# Mutating a minibinder against a pili assembly chaperone

The target was a Gram-negative pili assembly chaperone from Herbaspirillum.

Target sequence: MVLVFIASAQASVTMLGTRIIYPADANEQALRFSNPDDHPNLVQVWLDDGRSGDAHALSSPFLVIPPVFRVEPHGGQMVRLSYVGAALPQDRESLFFLNFLQVPALKADSVGENQLVLTVRSRMKLFYRPMALASEADAARAPDGLAFSIDSTGSAATVVVDNASAYHVVVQQATLLQGEQQQALARATVISPFQQLRWPLTRVPVERSDLRMQLRIVNDFGAEVVRDYPLH

Starting binder: MKKEFLKEFAKVLKKIKKSIDSDYESVILTIILRNKKTGKVREFTFPNITLETVLEIVSAVVEDIDDDWIIEPLLRINKEF

Computed backbone of the complex, before any changes:
């Protein structure tokens, strides 16, 4: 007789929201975690600035309390973030990343069975937002400041995107459209404040008429909004 | 039997795939094999694969081992939001 068991089926600890807006004047921000699983989970929370490979780069200017916790089945946990670092620019947003790793807290006596252990690392954007940029309406209109052009001067043509705003623009998908033709240029990209990016073309349009960029943009609430832009 | 394990494993992967609310998935798969008779342990790691590839790899390993081995896939999913 052969017994087949799957001891752990789900790792589904969630945080309320998919990104964090940290106002520059906040003493702290509260994050809410919940565990809808039927088993406890151990959770570790940390931040980084998006740079890799360095122990100092893993050290962030946020204090996280508690940084490690156990969440009971169907329970919750509040985590407090406090910015404790050096002064940041007040004329633009700064981007950090919140990470949490969840591990099911299963009993060790499951040894000797075919089983799946599932762990999940979630990575979310945190925007440190100066008070001069606190307007929700201005943040929502920041994508209006994107400008697109085609640069054909080199051996390979590119689309050039310029973000004239002080906000990050989170682009889930960017597509070049011409009539019924379409070409995906970028996916899961963040355009930083005042940043210019270049996206390579695999097919160069012969004629420049009727070119449009269509972007799927993720807003502060985690919702996707579709926007179309002319090219100049 | 190991066919039933694969069937349940596939169901779990489908649930995980449905629960992803981001554009991105990246998976690290570690397969731990434990021999019931000898206590021997073998470990294989497959970094940076997709969820679609996980079932193919686990199925191949299951077909390659005999009943003396216990399979313990350890799956780490990276979600980006």
């Amino acid at each position: 007789m052969v017994l087949v068991f799957i001891a752990s089926a789900q790792a589904s600890v969630t945080m309320l929201g998919t990104r964090i807006i940290y106002p520059a004047d906040a003493n702290e921000q509260a994050l809410r975690f919940s565990n809808p699983d039927d088993h406890p989970n151990l959770v570790q929370v940390w931040l980084d600035d998006g740079r890799s490979g360095d122990a100092h780069a893993l050290s962030s200017p946020f204090l996280v309390i508690p940084p490690v916790f156990r969440v009971e089945p169907h329970g919750g946990q509040m985590v407090r973030l406090s910015y404790v670092g050096a002064a940041l620019p007040q004329d633009r947003e700064s981007l950090f990343f919140l990470n949490f790793l969840q591990v099911p807290a299963l009993k060790a006596d499951s040894v000797g069975e075919n089983q799946l252990v599932l762990t999940v690392r979630s990575r979310m954007k945190l925007f440190y937002r100066p008070m001069a940029l606190a307007s929700e309406a201005d943040a929502a209109r920041a994508p209006d400041g994107l400008a697109f052009s085609i640069d054909s001067t080199g051996s390979a043509a590119t689309v050039v995107v310029d973000n004239a705003s002080a906000y990050h623009v989170v682009v889930q998908q960017a597509t070049l459209l011409q009539g019924e033709q379409q070409q995906a240029l970028a996916r899961a990209t963040v355009i930083s404040p005042f940043q210019q990016l270049r996206w390579p073309l695999t097919r160069v349009p012969v004629e420049r008429s009727d070119l449009r960029m269509q972007l799927r943009i993720v807003n502060d609430f985690g919702a996707e909004v579709v926007r179309d832009y002319p090219l100049h | 039997m190991k066919k039933e394990f694969l069937k349940e494993f596939a169901k779990v992967l489908k649930k995980i795939k449905k629960s992803i609310d981001s554009d991105y998935e990246s998976v690290i798969l570690t397969i731990i094999l434990r021999n019931k008779k000898t206590g021997k342990v073998r470990e294989f790691t497959f970094p940076n694969i997709t969820l679609e590839t996980v079932l193919e790899i686990v199925s191949a390993v299951v077909e390659d081992i005999d009943d003396d081995w216990i399979i313990e896939p350890l799956l780490r999913i990276n979600k980006e939001f």

All structures and effects described here come from a predictive model, and real binding may differ.

1. The first variant changed binder lysine 15 to glutamine and leucine 75 to tryptophan. Lys15, in the first helix, grazed target Gln10. Leu75, in the third strand, touched target Leu118 and formed backbone hydrogen bonds with Val117 and Thr119. Predicted binding was far worse, so the starting design remained the current lead. No reliable binding arrangement emerged, perhaps because tryptophan was too bulky beside the paired strands.

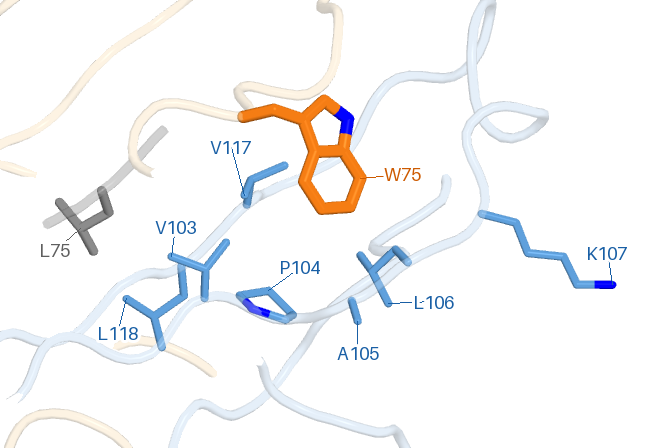
Leucine 75 to tryptophan, superposed near target Val117 and Leu118, with the old side chain gray, the new one orange and target residues blue. Each close-up shows one of several predicted models, with close polar atoms joined by dashes; the text follows the consensus of the predictions, so the two can differ.

2. Glutamate 8 to leucine, at a helix position without steady target contact, was paired with leucine 75 to phenylalanine, beside target Leu118. The variant was predicted to bind worse and was dropped. Leu8 reached target Val4, while Phe75 kept the backbone bonds and touched both Leu116 and Leu118. These added contacts did not explain the decline, though an aromatic ring may have fitted poorly.

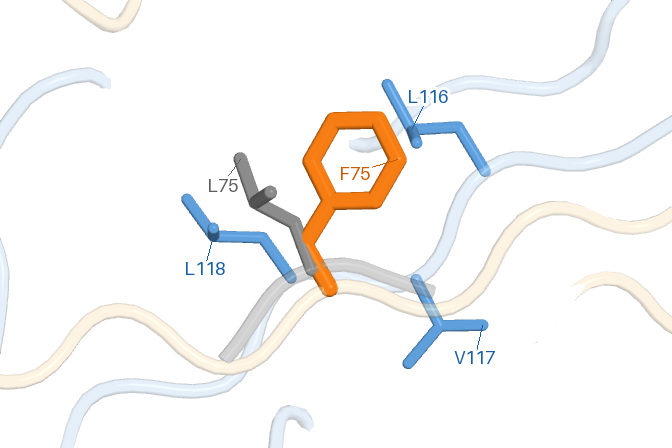
Leucine 75 to phenylalanine, with target Leu116, Val117 and Leu118.

3. Next came isoleucine 77 to leucine. This strand residue lay against target Leu118 and made backbone bonds to Thr119 and Arg121. Predicted binding was about the same, and the current lead stayed. Leu77 preserved those interactions and also reached target Val120, suggesting that either aliphatic shape suited this greasy patch.

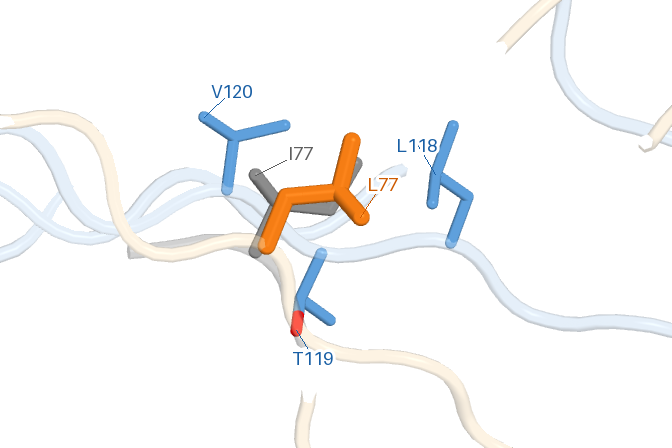
Isoleucine 77 to leucine, with target Leu118, Thr119 and Val120.

4. This variant combined valine 62 to isoleucine with asparagine 78 to tyrosine. Val62, in the second helix, had no steady target contact, and Asn78, in the strand, brushed target Arg121. It was predicted to bind better and became the current lead. Ile62 still made no contact, but Tyr78 rested against target Arg121 and Arg123. Aromatic rings pair well with arginine, a plausible explanation, although neither mutation was tested alone.

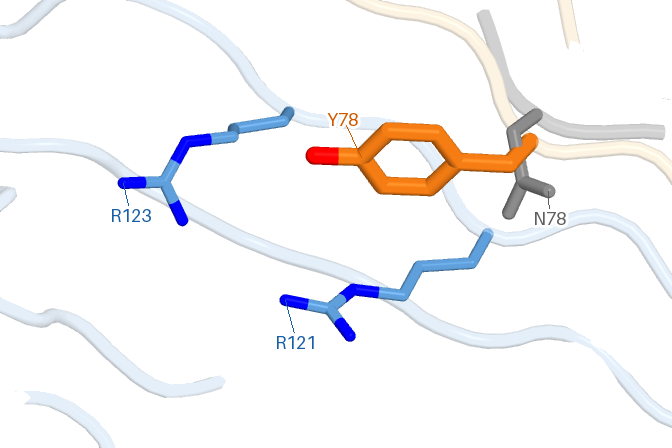
Asparagine 78 to tyrosine, with target Arg121 and Arg123.

5. Three strand mutations followed: isoleucine 70 to valine, lysine 79 to glutamate and glutamate 80 to glutamine. Ile70 touched target Gly112, Glu113 and Asn114, Lys79 touched Val120 and made backbone bonds to Arg121 and Arg123, and Glu80 lay against Arg123. The variant was predicted to bind far worse and was discarded. The model found no dependable pose. Trimming one end of the strand while altering charges at the other may have loosened both.

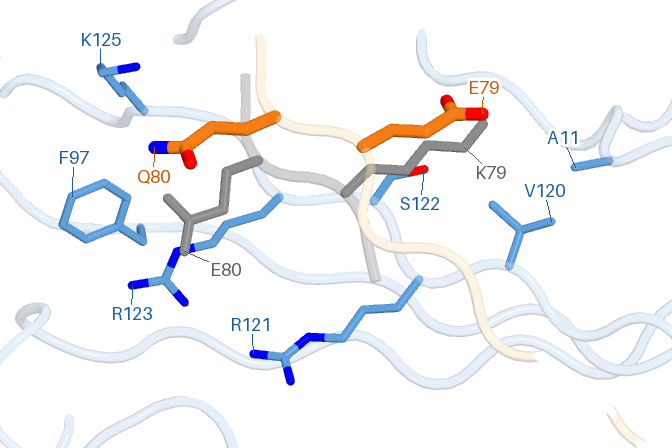
Lysine 79 to glutamate and glutamate 80 to glutamine, near target Val120, Arg121 and Arg123.

6. Valine 12 to glutamate was tried with leucine 74 to phenylalanine. The helix's Val12 touched target Leu116, and the strand's Leu74 touched Val117. Binding was predicted to be far worse, and neither was kept. Phe74 still met target Val117, but Glu12 left Leu116 and hydrogen-bonded to the backbone of target Ala9. That bond probably could not repay placing a charge at a hydrophobic contact.

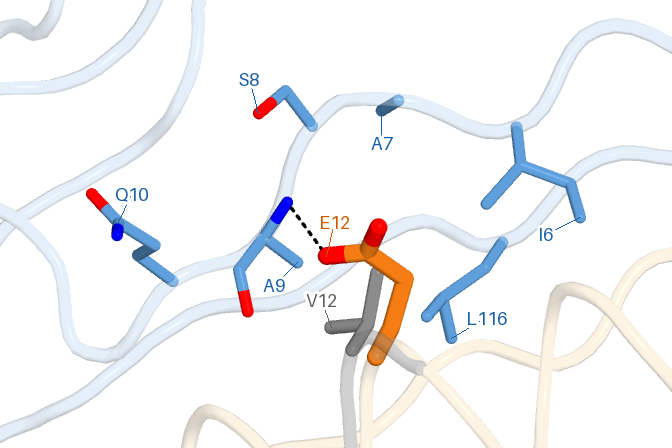
Valine 12 to glutamate, near target Ala9 and Leu116.

7. A single mutation took lysine 79 to arginine, where the strand touched target Val120 and paired with Arg121 and Arg123. The variant was predicted to bind better and took over as the current lead. Arg79 kept those contacts and added hydrogen bonds to target Ser12, Ser122 and the backbone of Val13. With the charge unchanged, the gain likely came from arginine's broader array of hydrogen bond donors.

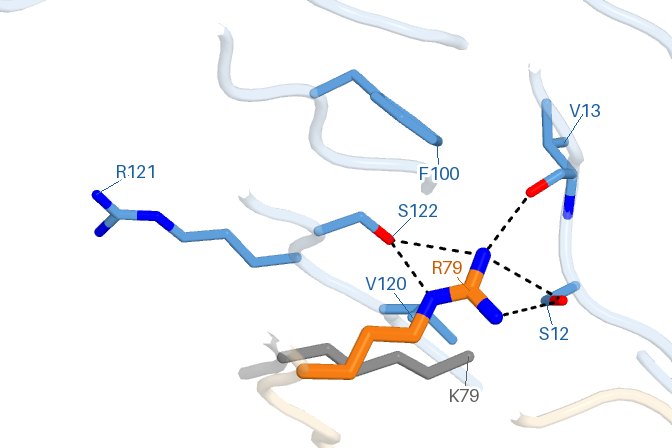
Lysine 79 to arginine, with target Ser12, Val13, Val120 and Ser122.

8. Isoleucine 70 to leucine came with proline 73 to valine. Ile70 touched target Gly112 and Glu113, while Pro73 touched Leu116 and made a backbone bond to Val117. Far worse binding was predicted, and the current lead was retained. The binder adopted another pose in which neither new residue held a steady contact. Leucine's different branching may have unsettled the start of the strand, though the pair could not be separated.

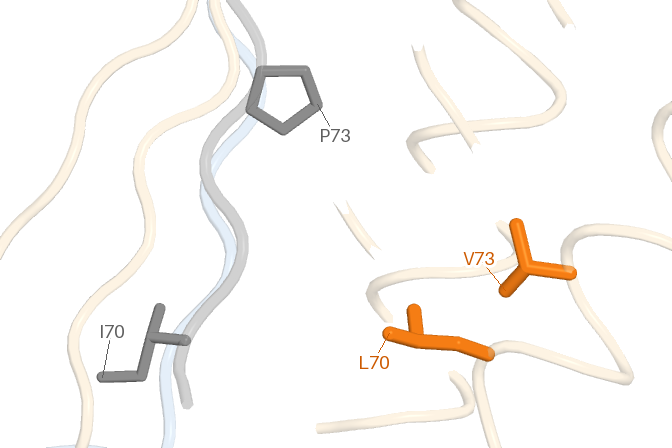
Isoleucine 70 to leucine and proline 73 to valine, with the binders superposed.

9. Proline 73 to valine, beside target Leu116, was now joined by phenylalanine 5 to leucine and isoleucine 20 to phenylalanine. In the helix, binder Phe5 touched target Phe5 and Asn114, and Ile20 touched Val120. This variant was predicted to bind better, and all three were carried forward. Leu5 retained the Asn114 contact and Phe20 the Val120 contact. Val73 added a backbone bond to target Gln115, which proline, lacking an amide hydrogen, cannot donate. Fuller strand pairing may have helped, casting suspicion on Leu70 in the previous variant.

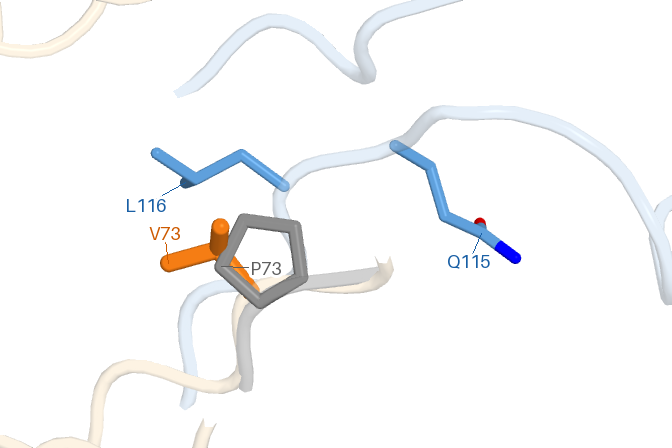
Proline 73 to valine, with target Gln115 and Leu116.

10. The next mutations were tyrosine 24 to arginine and serine 59 to glutamate. Tyr24, in a loop, touched target Gln172 and hydrogen-bonded to Glu224, while Ser59, in the second helix, had no steady contact. Predicted binding was worse, so both were dropped. Arg24 formed a salt bridge with target Glu224, and Glu59 made no contact. Binder Phe9, Leu13 and Phe20 each lost a contact, which may have outweighed the new charge pair.

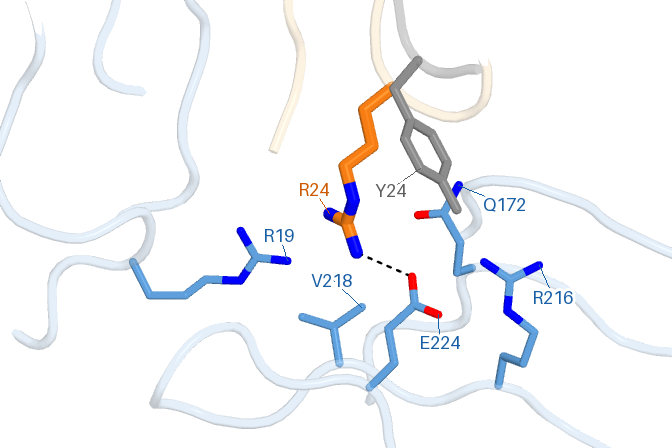
Tyrosine 24 to arginine, with target Gln172 and Glu224.

11. This variant carried isoleucine 16 to glutamine, glutamate 72 to leucine and leucine 74 to isoleucine. Ile16 touched target Ala9 and Leu118, Glu72 hydrogen-bonded to Gln115, and Leu74 touched Val117. It was predicted to bind about equally well and was not adopted. The pose shifted, with Gln16 still on target Leu118, Leu72 against Gln115 without the hydrogen bond, and Ile74 only skimming Val117. New helix contacts with target Ile6 and Gln10 may have offset the losses.

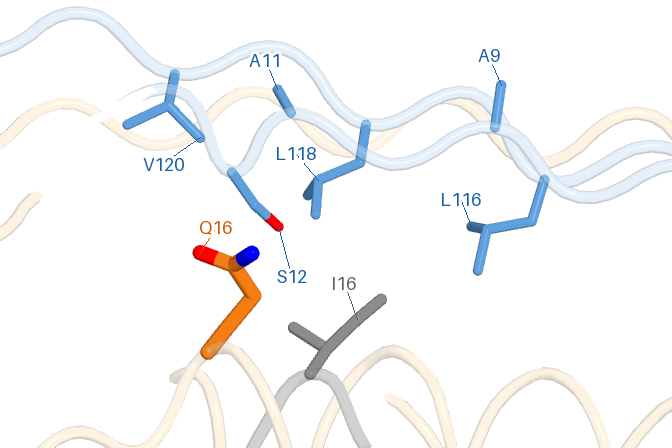
Isoleucine 16 to glutamine, near target Ala9 and Leu118.

12. Phenylalanine 9 to methionine was combined with isoleucine 71 to glutamate. Phe9 lay against target Gln115 and Leu116, and Ile71 touched Asn114 and bonded through its backbone to Asn114 and Gln115. The prediction was for far worse binding, leaving the current lead in place. The binder sat differently, with neither new residue in steady contact. Losing two hydrophobic side chains probably undermined this end of the interface.

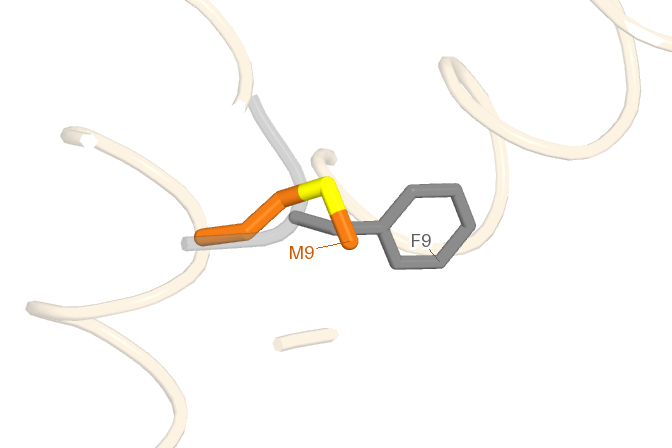
Phenylalanine 9 to methionine, with the binders superposed.

13. Isoleucine 31 to valine accompanied arginine 76 to histidine. Ile31, in the first strand, had no steady target contact, and Arg76 only grazed target Thr119. Predicted to bind better, this variant became the current lead. Val31 remained out of contact, while His76 hydrogen-bonded to target Thr119. The shorter polar side chain may have matched the threonine better, although an indirect contribution from Val31 was possible.

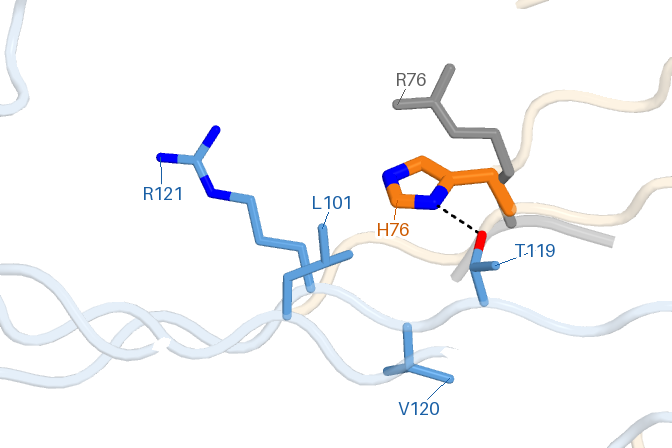
Arginine 76 to histidine, near target Thr119 and Arg121.

14. Isoleucine 71 to methionine, beside target Asn114 and Gln115, was paired with phenylalanine 81 to tyrosine. The terminal Phe81 touched target Thr18 and Met124 and made backbone bonds to Arg123 and Lys125. The variant was predicted to bind far worse and was set aside. In the altered pose, neither replacement held a steady contact. Methionine's flexibility or tyrosine's hydroxyl could each have disturbed one end of the strand.

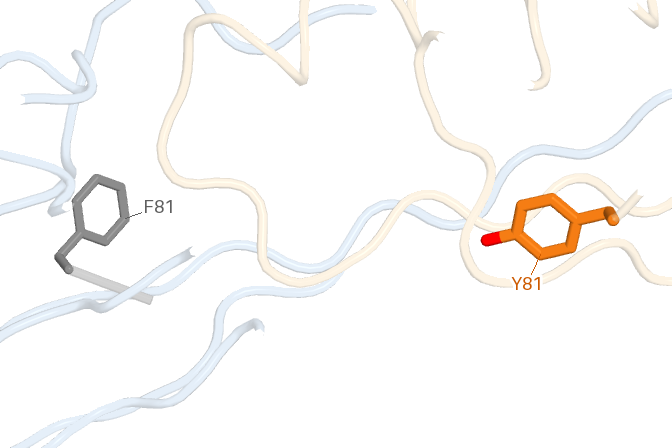
Phenylalanine 81 to tyrosine, with the binders superposed.

15. Leucine 74 to threonine changed only the strand residue resting against target Val117. Worse binding was predicted, and leucine stayed. Thr74 scarcely reached target Val117, and binder Ile71, Glu72 and Leu75 each lost an interaction. Since isoleucine had also made little contact in variant 11 without a net penalty, threonine's polarity or smaller size may have mattered.

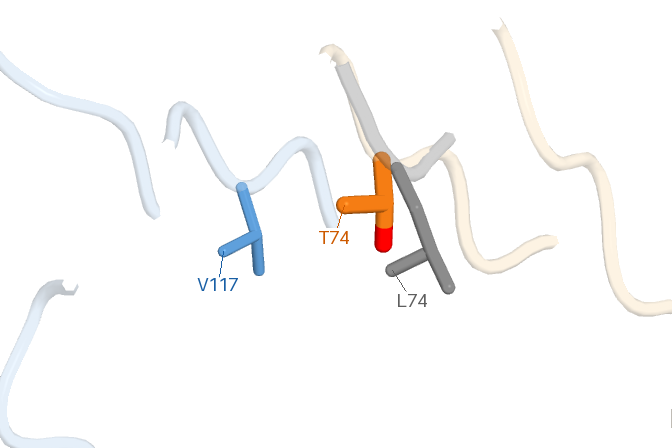
Leucine 74 to threonine, with target Val117.

16. Valine 73 to asparagine, leucine 74 to tryptophan and leucine 75 to lysine altered the middle of the strand. These residues touched target Leu116, Val117 and Leu118, respectively. The variant was predicted to bind far worse and was not kept. No trustworthy pose was found, plausibly because polar and charged side chains now faced the target's leucines.

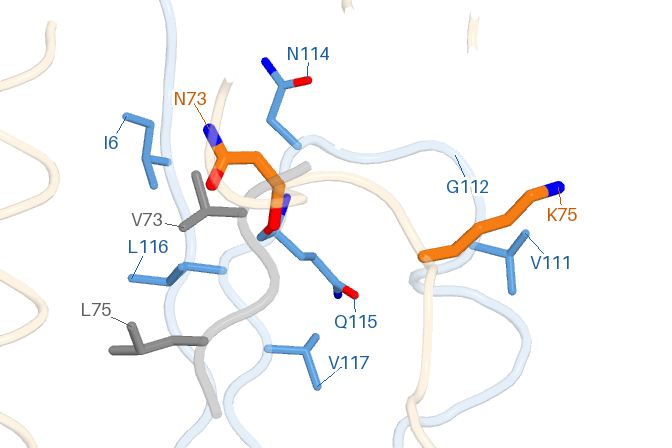
Valine 73 to asparagine and leucine 75 to lysine, near target Gln115, Leu116 and Val117.

Variant 13 was the best design overall and was predicted to bind far better than the start. It carried Leu5, Phe20, Val31, Ile62, Val73, His76, Tyr78 and Arg79.

Final binder: MKKELLKEFAKVLKKIKKSFDSDYESVILTVILRNKKTGKVREFTFPNITLETVLEIVSAVIEDIDDDWIIEVLLHIYREF

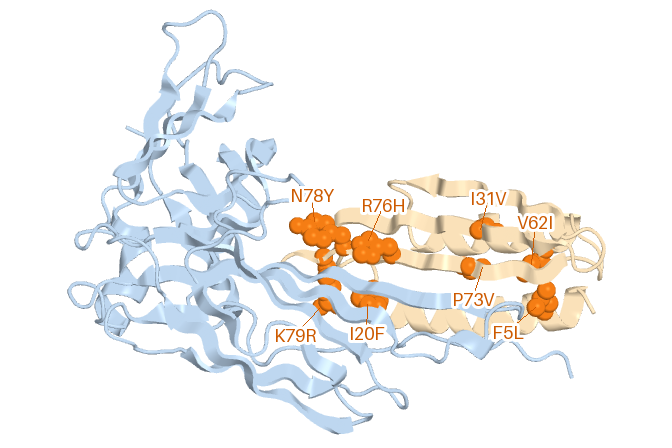
The final complex, with the target pale blue, the binder pale orange and mutated side chains as orange spheres.

The predictions favored a binder strand, residues 70 to 81, paired backbone to backbone along target Asn114 to Lys125. Aliphatic side chains at binder positions 73, 75 and 77 covered target Leu116 and Leu118, supported by helix residues Phe9, Val12, Leu13 and Ile16. On the strand's other face, the favored designs had leucine at 74 against target Val117, histidine at 76 bonding to Thr119 and tyrosine at 78 against Arg121 and Arg123. Arginine at 79 had the clearest individual support, although its side-chain hydrogen bonds were absent from the final model.

The predictions also favored keeping Ile70, Ile71 and Phe81 at the strand's ends. They argued against threonine at 74 and, less directly because mutations came together, against aromatic rings at 75 and charges at 12, 71 or 75.